Interviewer: The target is a transposase from Catenibacterium, possibly just one domain of it, and the binder is a 63-residue minibinder.

The target sequence is: MLNTFIREDSSIQYPRNELKVRLDLNKFAFTINEACMQRTDKIEKIKYLERRLIKEKISLSRKEENSNNSKKNQAKIQKILNKIDNIYSDYINKCIWEIVKSCPRCVVVEELKTANNITISRKNVEFKKKLKVKCRVYGIMLRLQ

The starting binder is: GEAALKRANKEILVARLQTLLSYWDELDRAEDAGDPDGIERAYDKIEDGIKNVREAYQAVANV

Folding the sequences together gives this model.
């Protein structure tokens, strides 16, 4: 097989000139040149945290403003929001490392899937911003479609 | 008055949060049943529910 001779690779690795990247944060799905990786464990963790968040928001809405019990709910809500944020940011950082570790000459990022979900929208912006910085540092040409 | 309107808006907010939670339950049931059309409908409802909750929060804040 022609692609198998590239595994002459047992001693020589040739960096790819161009990586085509797709990211779908709704599914924690990340694709580099047709090799797709999905973290379904992260999907399930987000689902659990979102349900917990809703329950804490219901509990908060039923309590007296600025009471001690209200403050406990607000603290739990903030912790849940931080966990959700960290799950996305940690995943984004790993995806960026996967992109840059092979030292490509060019990275083409396909238009990121946007939903009516402001968290995903913000995390898509975070991904693009962090990737731009890394590509600038390593001298990689970046094209965002 | 103002206090009564804020209480009414909070009751709407709680109701919309409860509805959103039920959509997550619907998604779980569709996944357990292996129903791809049900899964898609549940995700659509969740997106609508999030929008409805956001509007309810804005109404509470505007009083």
């Amino acid at each position: 097989m022609l692609n198998t001779f590239i595994r002459e690779d047992s001693s020589i690795q040739y960096p790819r000139n161009e990586l085509k990247v797709r990211l779908d944060l709704n599914k924690f799905a990340f694709t580099i040149n047709e090799a797709c990786m999905q973290r379904t464990d992260k999907i399930e963790k987000i689902k659990y945290l979102e349900r917990r968040l809703i329950k804490e928001k219901i509990s908060l809405s039923r309590k007296e403003e600025n009471s001690n019990n209200s403050k406990k709910n607000q603290a739990k809500i903030q912790k849940i929001l931080n966990k959700i944020d960290n799950i996305y940011s940690d995943y984004i950082n790993k995806c960026i490392w996967e992109i840059v570790k092979s030292c490509p000459r060019c990275v083409v990022v396909e238009e990121l899937k946007t939903a009516n979900n402001i968290t995903i929208s913000r995390k898509n912006v975070e991904f693009k911003k962090k990737l731009k910085v890394k590509c600038r540092v390593y001298g990689i040409m970046l094209r965002l479609q | 008055g103002e206090a009564a309107l804020k209480r009414a808006n909070k009751e709407i907010l709680v109701a919309r949060l409860q509805t959103l939670l039920s959509y997550w339950d619907e998604l779980d049931r569709a996944e357990d049943a292996g129903d791809p059309d049900g899964i898609e409908r549940a995700y659509d409802k969740i997106e609508d529910g999030i929008k409805n909750v956001r509007e309810a929060y804005q109404a509470v804040a505007n009083v």

Where do the two meet?

Designer: The binder's first helix lies along a target helix running through Lys47, Arg51, Ile54, Ile58 and Arg62. Its second helix sits near the target loop around Asn116. Every structure here is computed, and each change in binding is judged by a prediction model's score for the interface, with no laboratory measurement.

Interviewer: The starting binder is our baseline. What does Glu47His do?

Designer: Glu47, on the binder's second helix, grazes target Ala115 and Asn116. The mutant is far inferior by the score. It cannot be placed reliably on the target, and such light original contacts don't explain why.

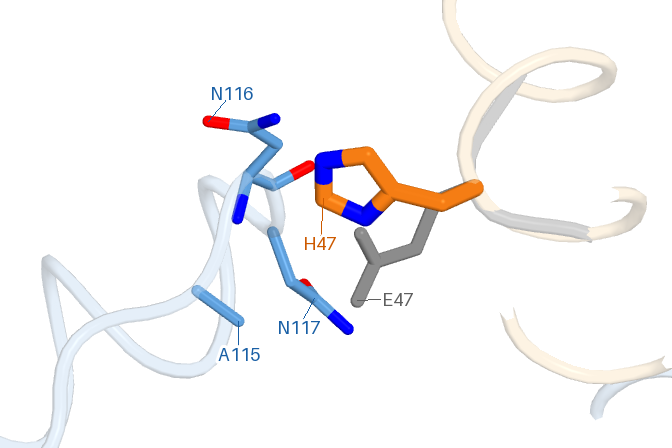
Glu47His overlaid on the baseline pose, with the old side chain gray, the new one orange, and target Ala115, Asn116 and Asn117 blue. Each close-up shows one of several predicted models, with close polar atoms joined by dashes; the text counts only contacts that most of the models share.

Interviewer: What about Asp25Glu with Asp28Tyr?

Designer: Both aspartates sit on the first helix and form salt bridges with target Arg51. The modelled interface deteriorates sharply, leaving no dependable pose. Tyrosine removes a charge and glutamate moves one outward, so either could upset the pairing with arginine.

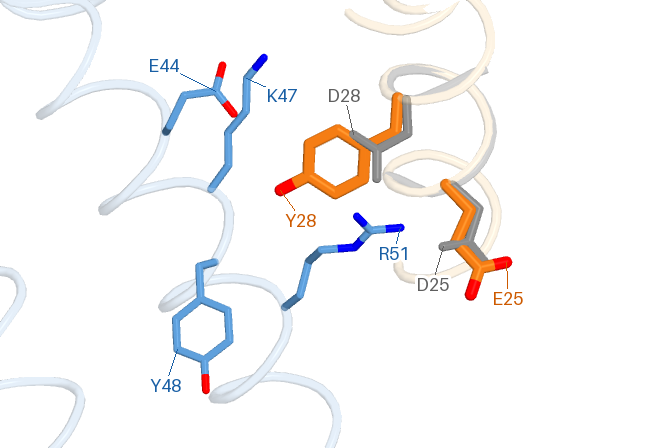
Asp25Glu and Asp28Tyr overlaid on the baseline pose, near target Glu44, Lys47, Tyr48 and Arg51.

Interviewer: And Leu21Ala?

Designer: Leu21, on the first helix, rests against target Arg51, Ile54 and Lys55. By the score, alanine is greatly inferior, and the binder's position becomes uncertain. Leucine probably fills the space between the isoleucine and the hydrocarbon stems of the two basic residues, which a methyl group cannot span.

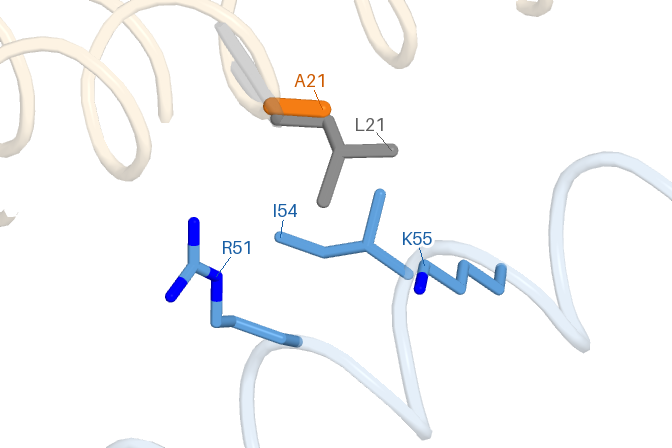
Leu21Ala overlaid on the baseline pose, with target Arg51, Ile54 and Lys55.

Interviewer: How does Asp28Leu fare with Tyr43Ala?

Designer: Asp28 pairs with target Arg51, while Tyr43, on the second helix, brushes target Lys47. The modelled interface deteriorates severely, and no convincing arrangement emerges. Leucine resembles aspartate in shape but cannot form a salt bridge. That may be the cost, though losing the tyrosine ring could matter too.

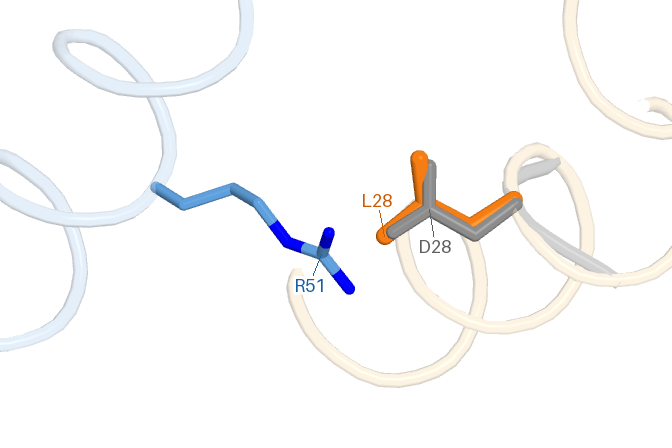
Asp28Leu overlaid on the baseline pose, beside target Arg51.

Interviewer: What happens with Asp32Ala and Glu47Asn?

Designer: Asp32, on the first helix, has no lasting target contact, and Glu47 skims target Ala115 and Asn116. This mutant is superior by the score, so both mutations enter the baseline. Ala32 still has no partner, and Asn47 only grazes target Ala115, so the contacts say little. Shedding negative charge might help, but neither mutation can be credited alone.

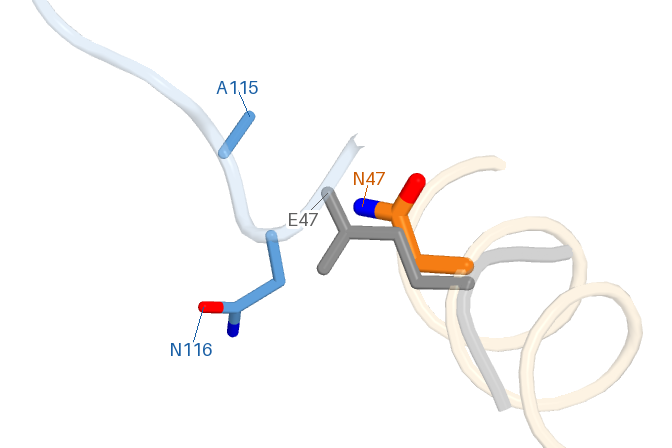
Glu47Asn beside target Ala115 and Asn116.

Interviewer: From there, what about Asp28Tyr with Glu31Ile?

Designer: Asp28 now bridges to target Lys47 and Arg51. Glu31, a turn along, also pairs with target Lys47, though it lies near the like charge of target Glu44. The modelled interface deteriorates greatly. Both new side chains lean on target Ile43, and Tyr28 also meets target Lys47. Meanwhile binder Trp24 loses its packing and backbone hydrogen bond with target Arg51, and binder Leu21 leaves target Lys55. The new nonpolar contacts seem a poor exchange for the salt bridges.

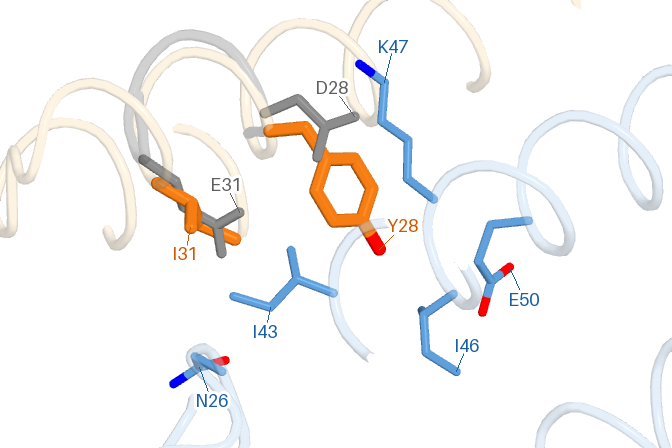
Asp28Tyr and Glu31Ile, with the old binder overlaid on the new pose, near target Ile43, Ile46 and Lys47.

Interviewer: And Asn47Tyr together with Tyr57Gln?

Designer: Both are on the second helix, where Asn47 lightly touches target Ala115 and Tyr57 lies against target Lys57. The modelled interface improves, and this becomes the baseline. Tyr47 hydrogen-bonds to target Asn26 and packs against it and target Ala115, Asn116 and Asn117. Gln57 hydrogen-bonds to target Lys57, while binder Leu21 loses contact with target Lys55. Either new side chain could account for the gain.

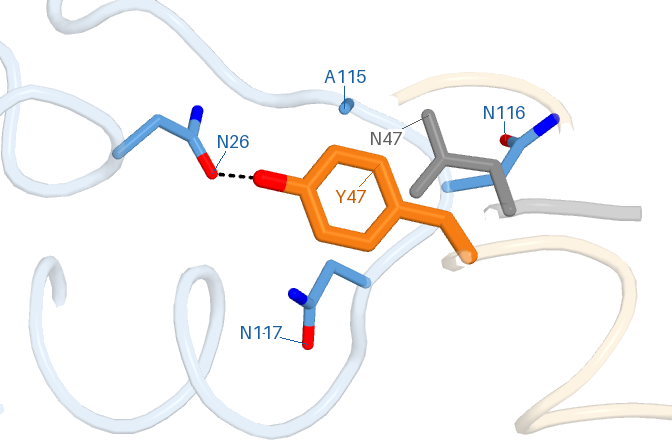
Asn47Tyr among target Asn26, Ala115, Asn116 and Asn117.

Interviewer: What do Lys10His and Tyr47Arg do?

Designer: Lys10, on the first helix, sits at the fringe of target Ser61, Lys63 and Glu65, and Tyr47 has the loop contacts just described. The pair is far inferior by the score, with no trustworthy pose. Mostly neutral histidine may weaken the attraction to target Glu65, or arginine may fit poorly where the ring sits.

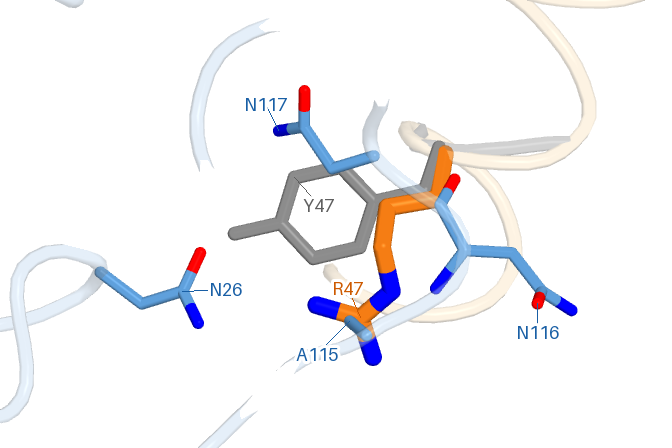
Tyr47Arg overlaid on the baseline pose, with target Asn26, Ala115, Asn116 and Asn117.

Interviewer: How about Tyr43Ser alone?

Designer: Tyr43 makes only glancing contact with target Asn26 and Ile43. With serine, the modelled interface deteriorates markedly. Ser43 has no steady partner, binder Leu27 loses its packing on target Lys47, and binder Asp28 loses its salt bridge to that lysine. Binder Tyr47 also switches its hydrogen bond from target Asn26 to Asn116. The ring at position 43 may help seat this whole end of the binder.

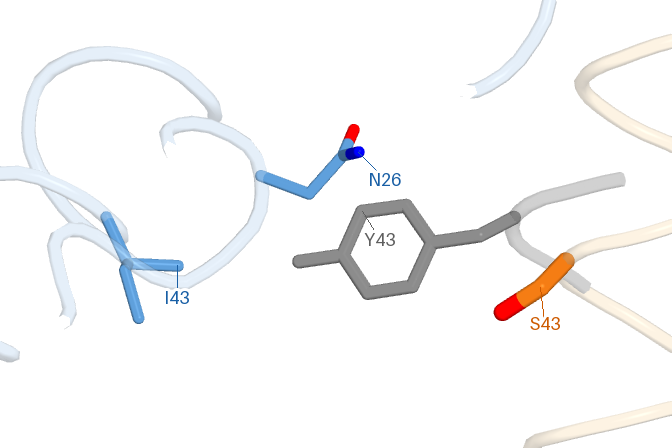
Tyr43Ser near target Asn26 and Ile43.

Interviewer: What does Leu13Arg do?

Designer: Leu13, on the first helix, just reaches target Ser61. Arginine is much inferior by the score. It keeps that faint contact, while binder Gln57 loses its hydrogen bond to target Lys57 and binder Leu21 regains target Lys55. The local contacts don't explain the drop, though added positive charge may be unwelcome beside such a basic helix.

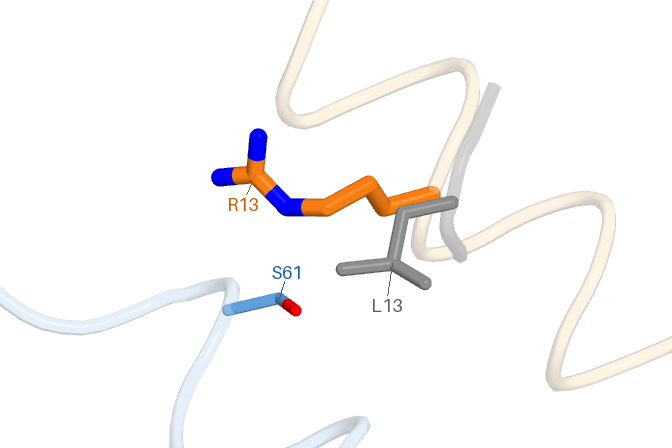
Leu13Arg beside target Ser61.

Interviewer: And Asp25Leu with Arg54Lys?

Designer: Asp25 forms a salt bridge with target Arg51, and Arg54, on the second helix, brushes target Ile118. The mutant is inferior by the score. Lys54 keeps the light contact, but Leu25 has no steady partner. Binder Trp24 loses its backbone hydrogen bond to target Arg51, and binder Tyr47 its packing on target Asn116. The missing salt bridge is a plausible cause, although the mutations aren't separated.

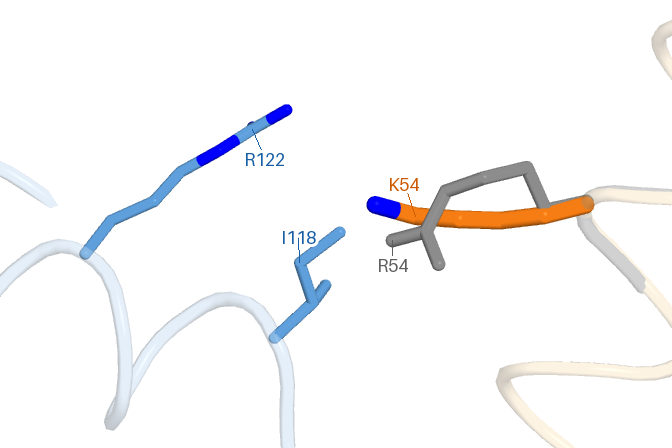
Arg54Lys near target Ile118 and Arg122.

Interviewer: What comes of Lys6Glu and Lys10Met?

Designer: Early in the first helix, Lys6 pairs with target Glu65, and Lys10 grazes target Ser61, Lys63 and Glu65. The modelled interface deteriorates heavily, and the binder finds no reliable placement. Removing both positive charges and adding a negative one probably turns attraction to that glutamate into repulsion.

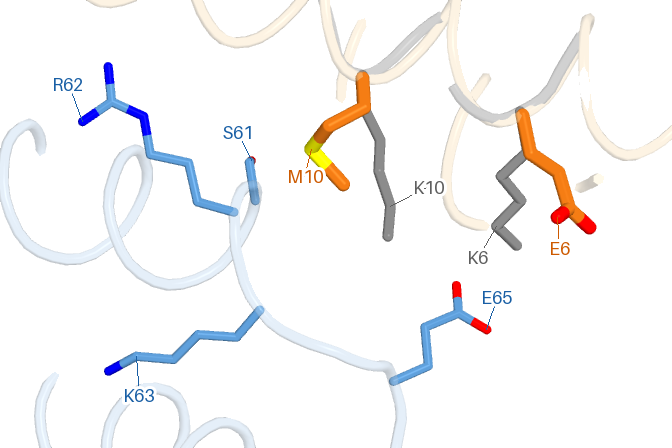
Lys6Glu and Lys10Met overlaid on the baseline pose, with target Ser61, Arg62, Lys63 and Glu65.

Interviewer: What about Glu31Tyr?

Designer: Glu31 pairs with target Lys47 while sitting close to target Glu44. The mutant is about level by the score, so the baseline stays. Tyr31 settles against target Ile43, and binder Glu40 gains a salt bridge to target Lys27. Binder Asp28 packs against target Lys47 but comes near the negative charge of target Glu44. Gains and losses appear to cancel.

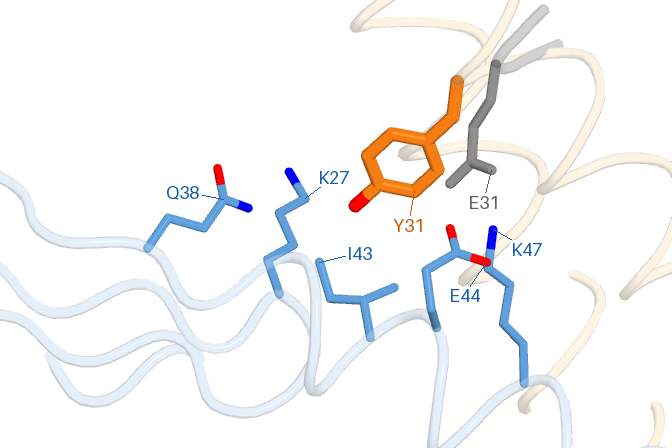
Glu31Tyr with target Lys27, Ile43, Glu44 and Lys47.

Interviewer: And Gln18Met?

Designer: Gln18, on the first helix, lightly touches target Ile58 and Arg62. The modelled interface is essentially unchanged, and the mutation isn't kept. Met18 only skims target Ile58, probably burying too little surface for its hydrophobicity to count.

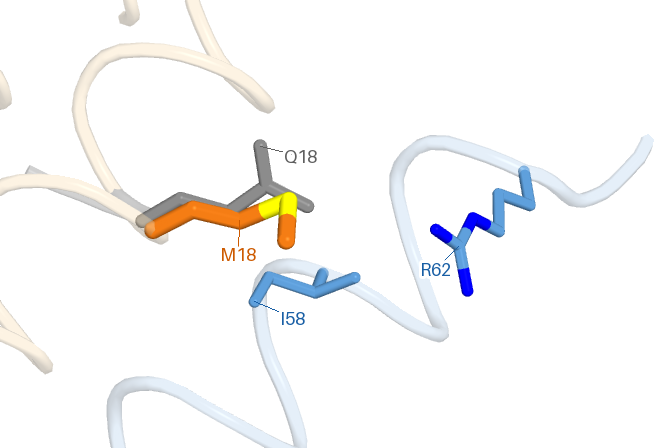
Gln18Met near target Ile58 and Arg62.

Interviewer: What does its neighbor do in Leu17Lys?

Designer: Leu17 nestles among target Ile54, Lys57 and Ile58. By the score, lysine is far inferior, and no credible pose remains. It would likely bury a charge against the isoleucines, right beside another positive side chain.

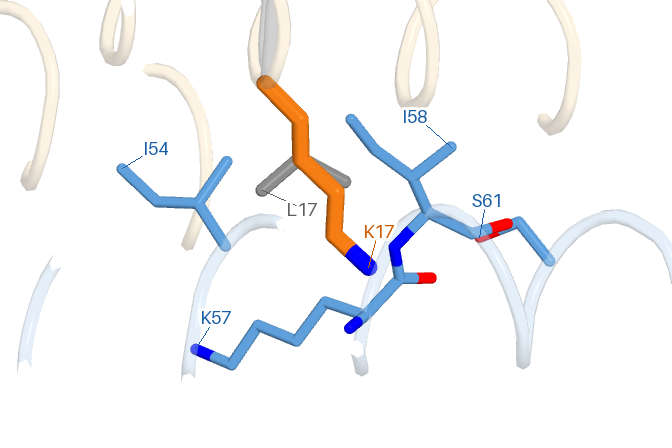
Leu17Lys overlaid on the baseline pose, with target Ile54, Lys57, Ile58 and Ser61.

Interviewer: What happens with Tyr47Asn?

Designer: Tyr47 hydrogen-bonds to target Asn26 and covers target Ala115 through Asn117. With asparagine back, the modelled interface improves, giving a new baseline. Asn47 contacts target Asn117 and hydrogen-bonds to it. Binder Lys10 and Glu40 gain salt bridges to target Glu65 and Lys27 respectively, and binder Tyr43 packs against target Asn26. The smaller residue may let the binder settle more favorably. This mutant differs from the earlier Asn47 baseline only by Tyr57Gln, which now earns credit of its own.

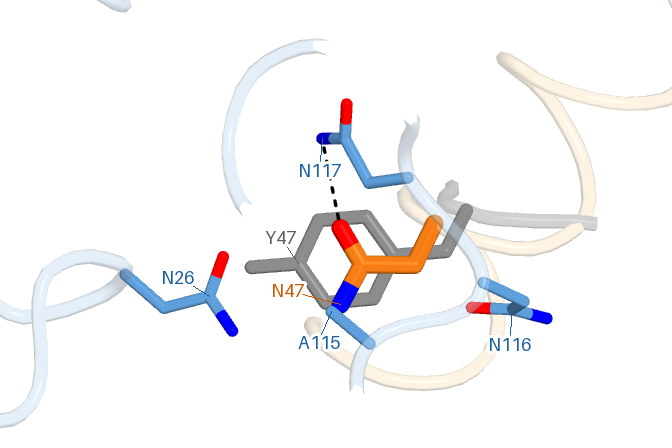
Tyr47Asn among target Asn26, Ala115, Asn116 and Asn117.

Interviewer: How do Lys6Gly and Tyr43Gln fare?

Designer: Lys6 lies against target Glu65 in a salt bridge. Tyr43 rests on target Asn26 and Lys27 and hydrogen-bonds to the backbone of that asparagine. The mutant is greatly inferior by the score. Neither replacement holds a target contact. Binder Leu27 loses its packing and Asp28 its salt bridge with target Lys47, and binder Glu40 loses its bridge to target Lys27, despite some added packing by binder Leu21 and Trp24. This partly echoes Tyr43Ser, but glycine also removes a charge and may loosen the helix.

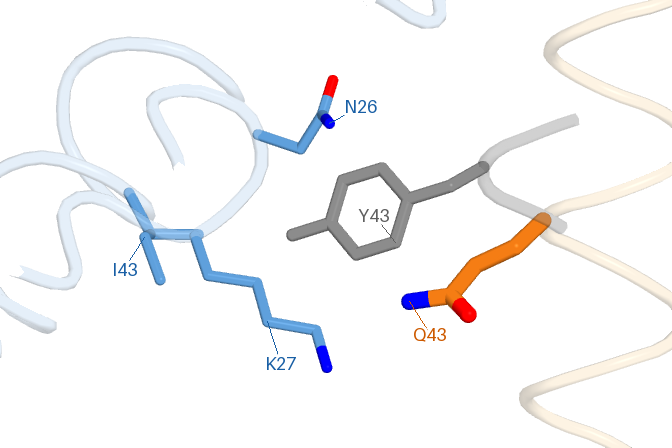
Tyr43Gln near target Asn26, Lys27 and Ile43.

Interviewer: What about Ile50Tyr?

Designer: Ile50, on the second helix, rests against target Asn117. Tyrosine is superior by the score and joins the baseline. It packs against target Asn116 and Asn117 and hydrogen-bonds to target Glu50. Binder Asn47 trades its contacts with target Asn117 for a backbone hydrogen bond to target Asn116, which loses its bond to binder Asp48. Binder Val14 and Leu21 gain packing on target Arg62 and Lys55 respectively. Tyrosine seems to suit the gap because its ring covers the loop while its hydroxyl reaches the helix.

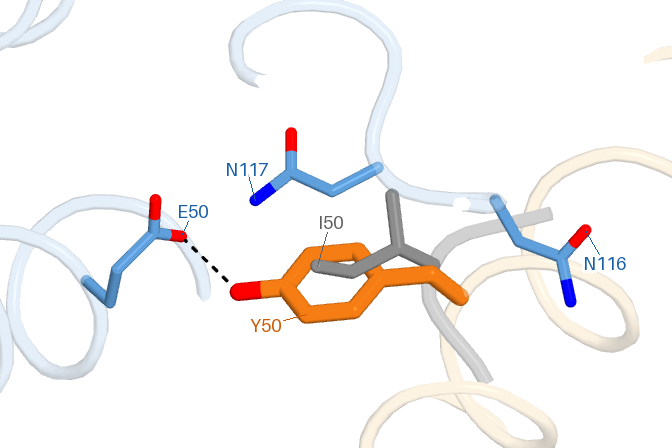
Ile50Tyr with target Glu50, Asn116 and Asn117.

Interviewer: And Lys51Leu?

Designer: Lys51, on the second helix, lies against target Asn116. The score hardly moves, so the baseline keeps lysine. Leu51 makes the same contact, suggesting that it depends on the hydrocarbon part of the side chain more than on charge.

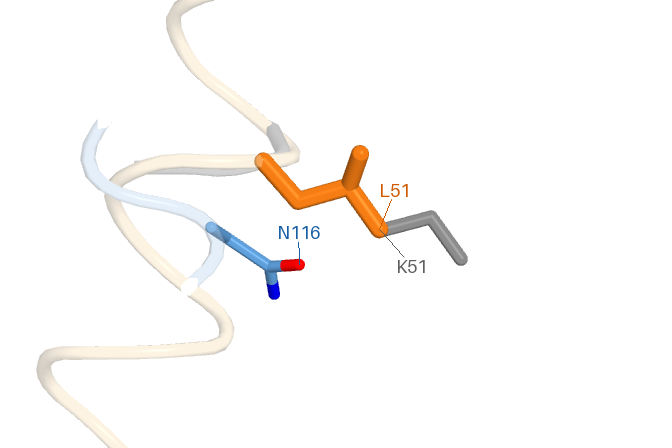
Lys51Leu beside target Asn116.

Interviewer: Which design ranks highest overall?

Designer: The one carrying Asp32Ala, Glu47Asn, Ile50Tyr and Tyr57Gln. It is far superior to the start by the score, and its interface is predicted with confidence.

Its sequence is: GEAALKRANKEILVARLQTLLSYWDELDRAEAAGDPDGIERAYDKINDGYKNVREAQQAVANV

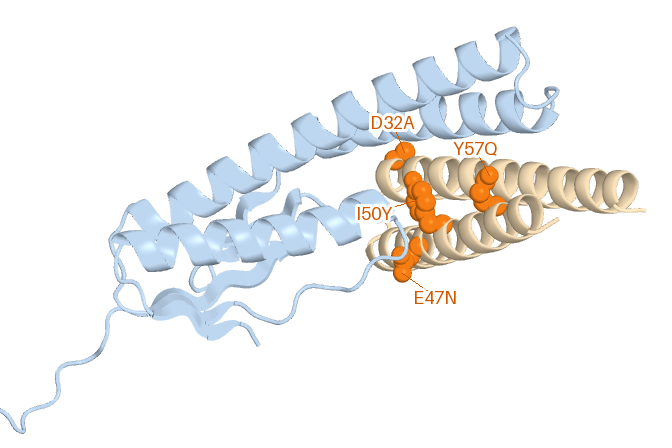
The whole final complex, with the target pale blue, the binder pale orange, and side chains that differ from the start as orange spheres.

Interviewer: So what does this target want from a binder?

Designer: The predictions favor a first helix with a hydrophobic center and complementary charges on either side. Binder Leu17 and Leu21 cover the patch around target Ile54, alongside binder Leu20 and Trp24, which no mutant here probes. On one side, binder Asp25 and Asp28 meet target Arg51, with Asp28 also reaching target Lys47. On the other, binder Lys6 and Lys10 meet target Glu65.

On the second helix, they favor tyrosine at 43 against the target's Asn26 and Lys27 loop, asparagine at 47 beside target Asn116, tyrosine at 50 reaching target Glu50, and glutamine at 57. Binder positions 18, 31 and 51 look more permissive, accepting methionine, tyrosine and leucine respectively.

The predictions argue against shrinking binder Leu21 or Tyr43, putting positive charge at 13 or 17, or placing histidine at 47. Every combination that removes the charge at 6, 25 or 28 also ranks lower. Extra contacts alone are an unreliable guide: at binder position 47, tyrosine touches more of the target, yet the predictions prefer asparagine.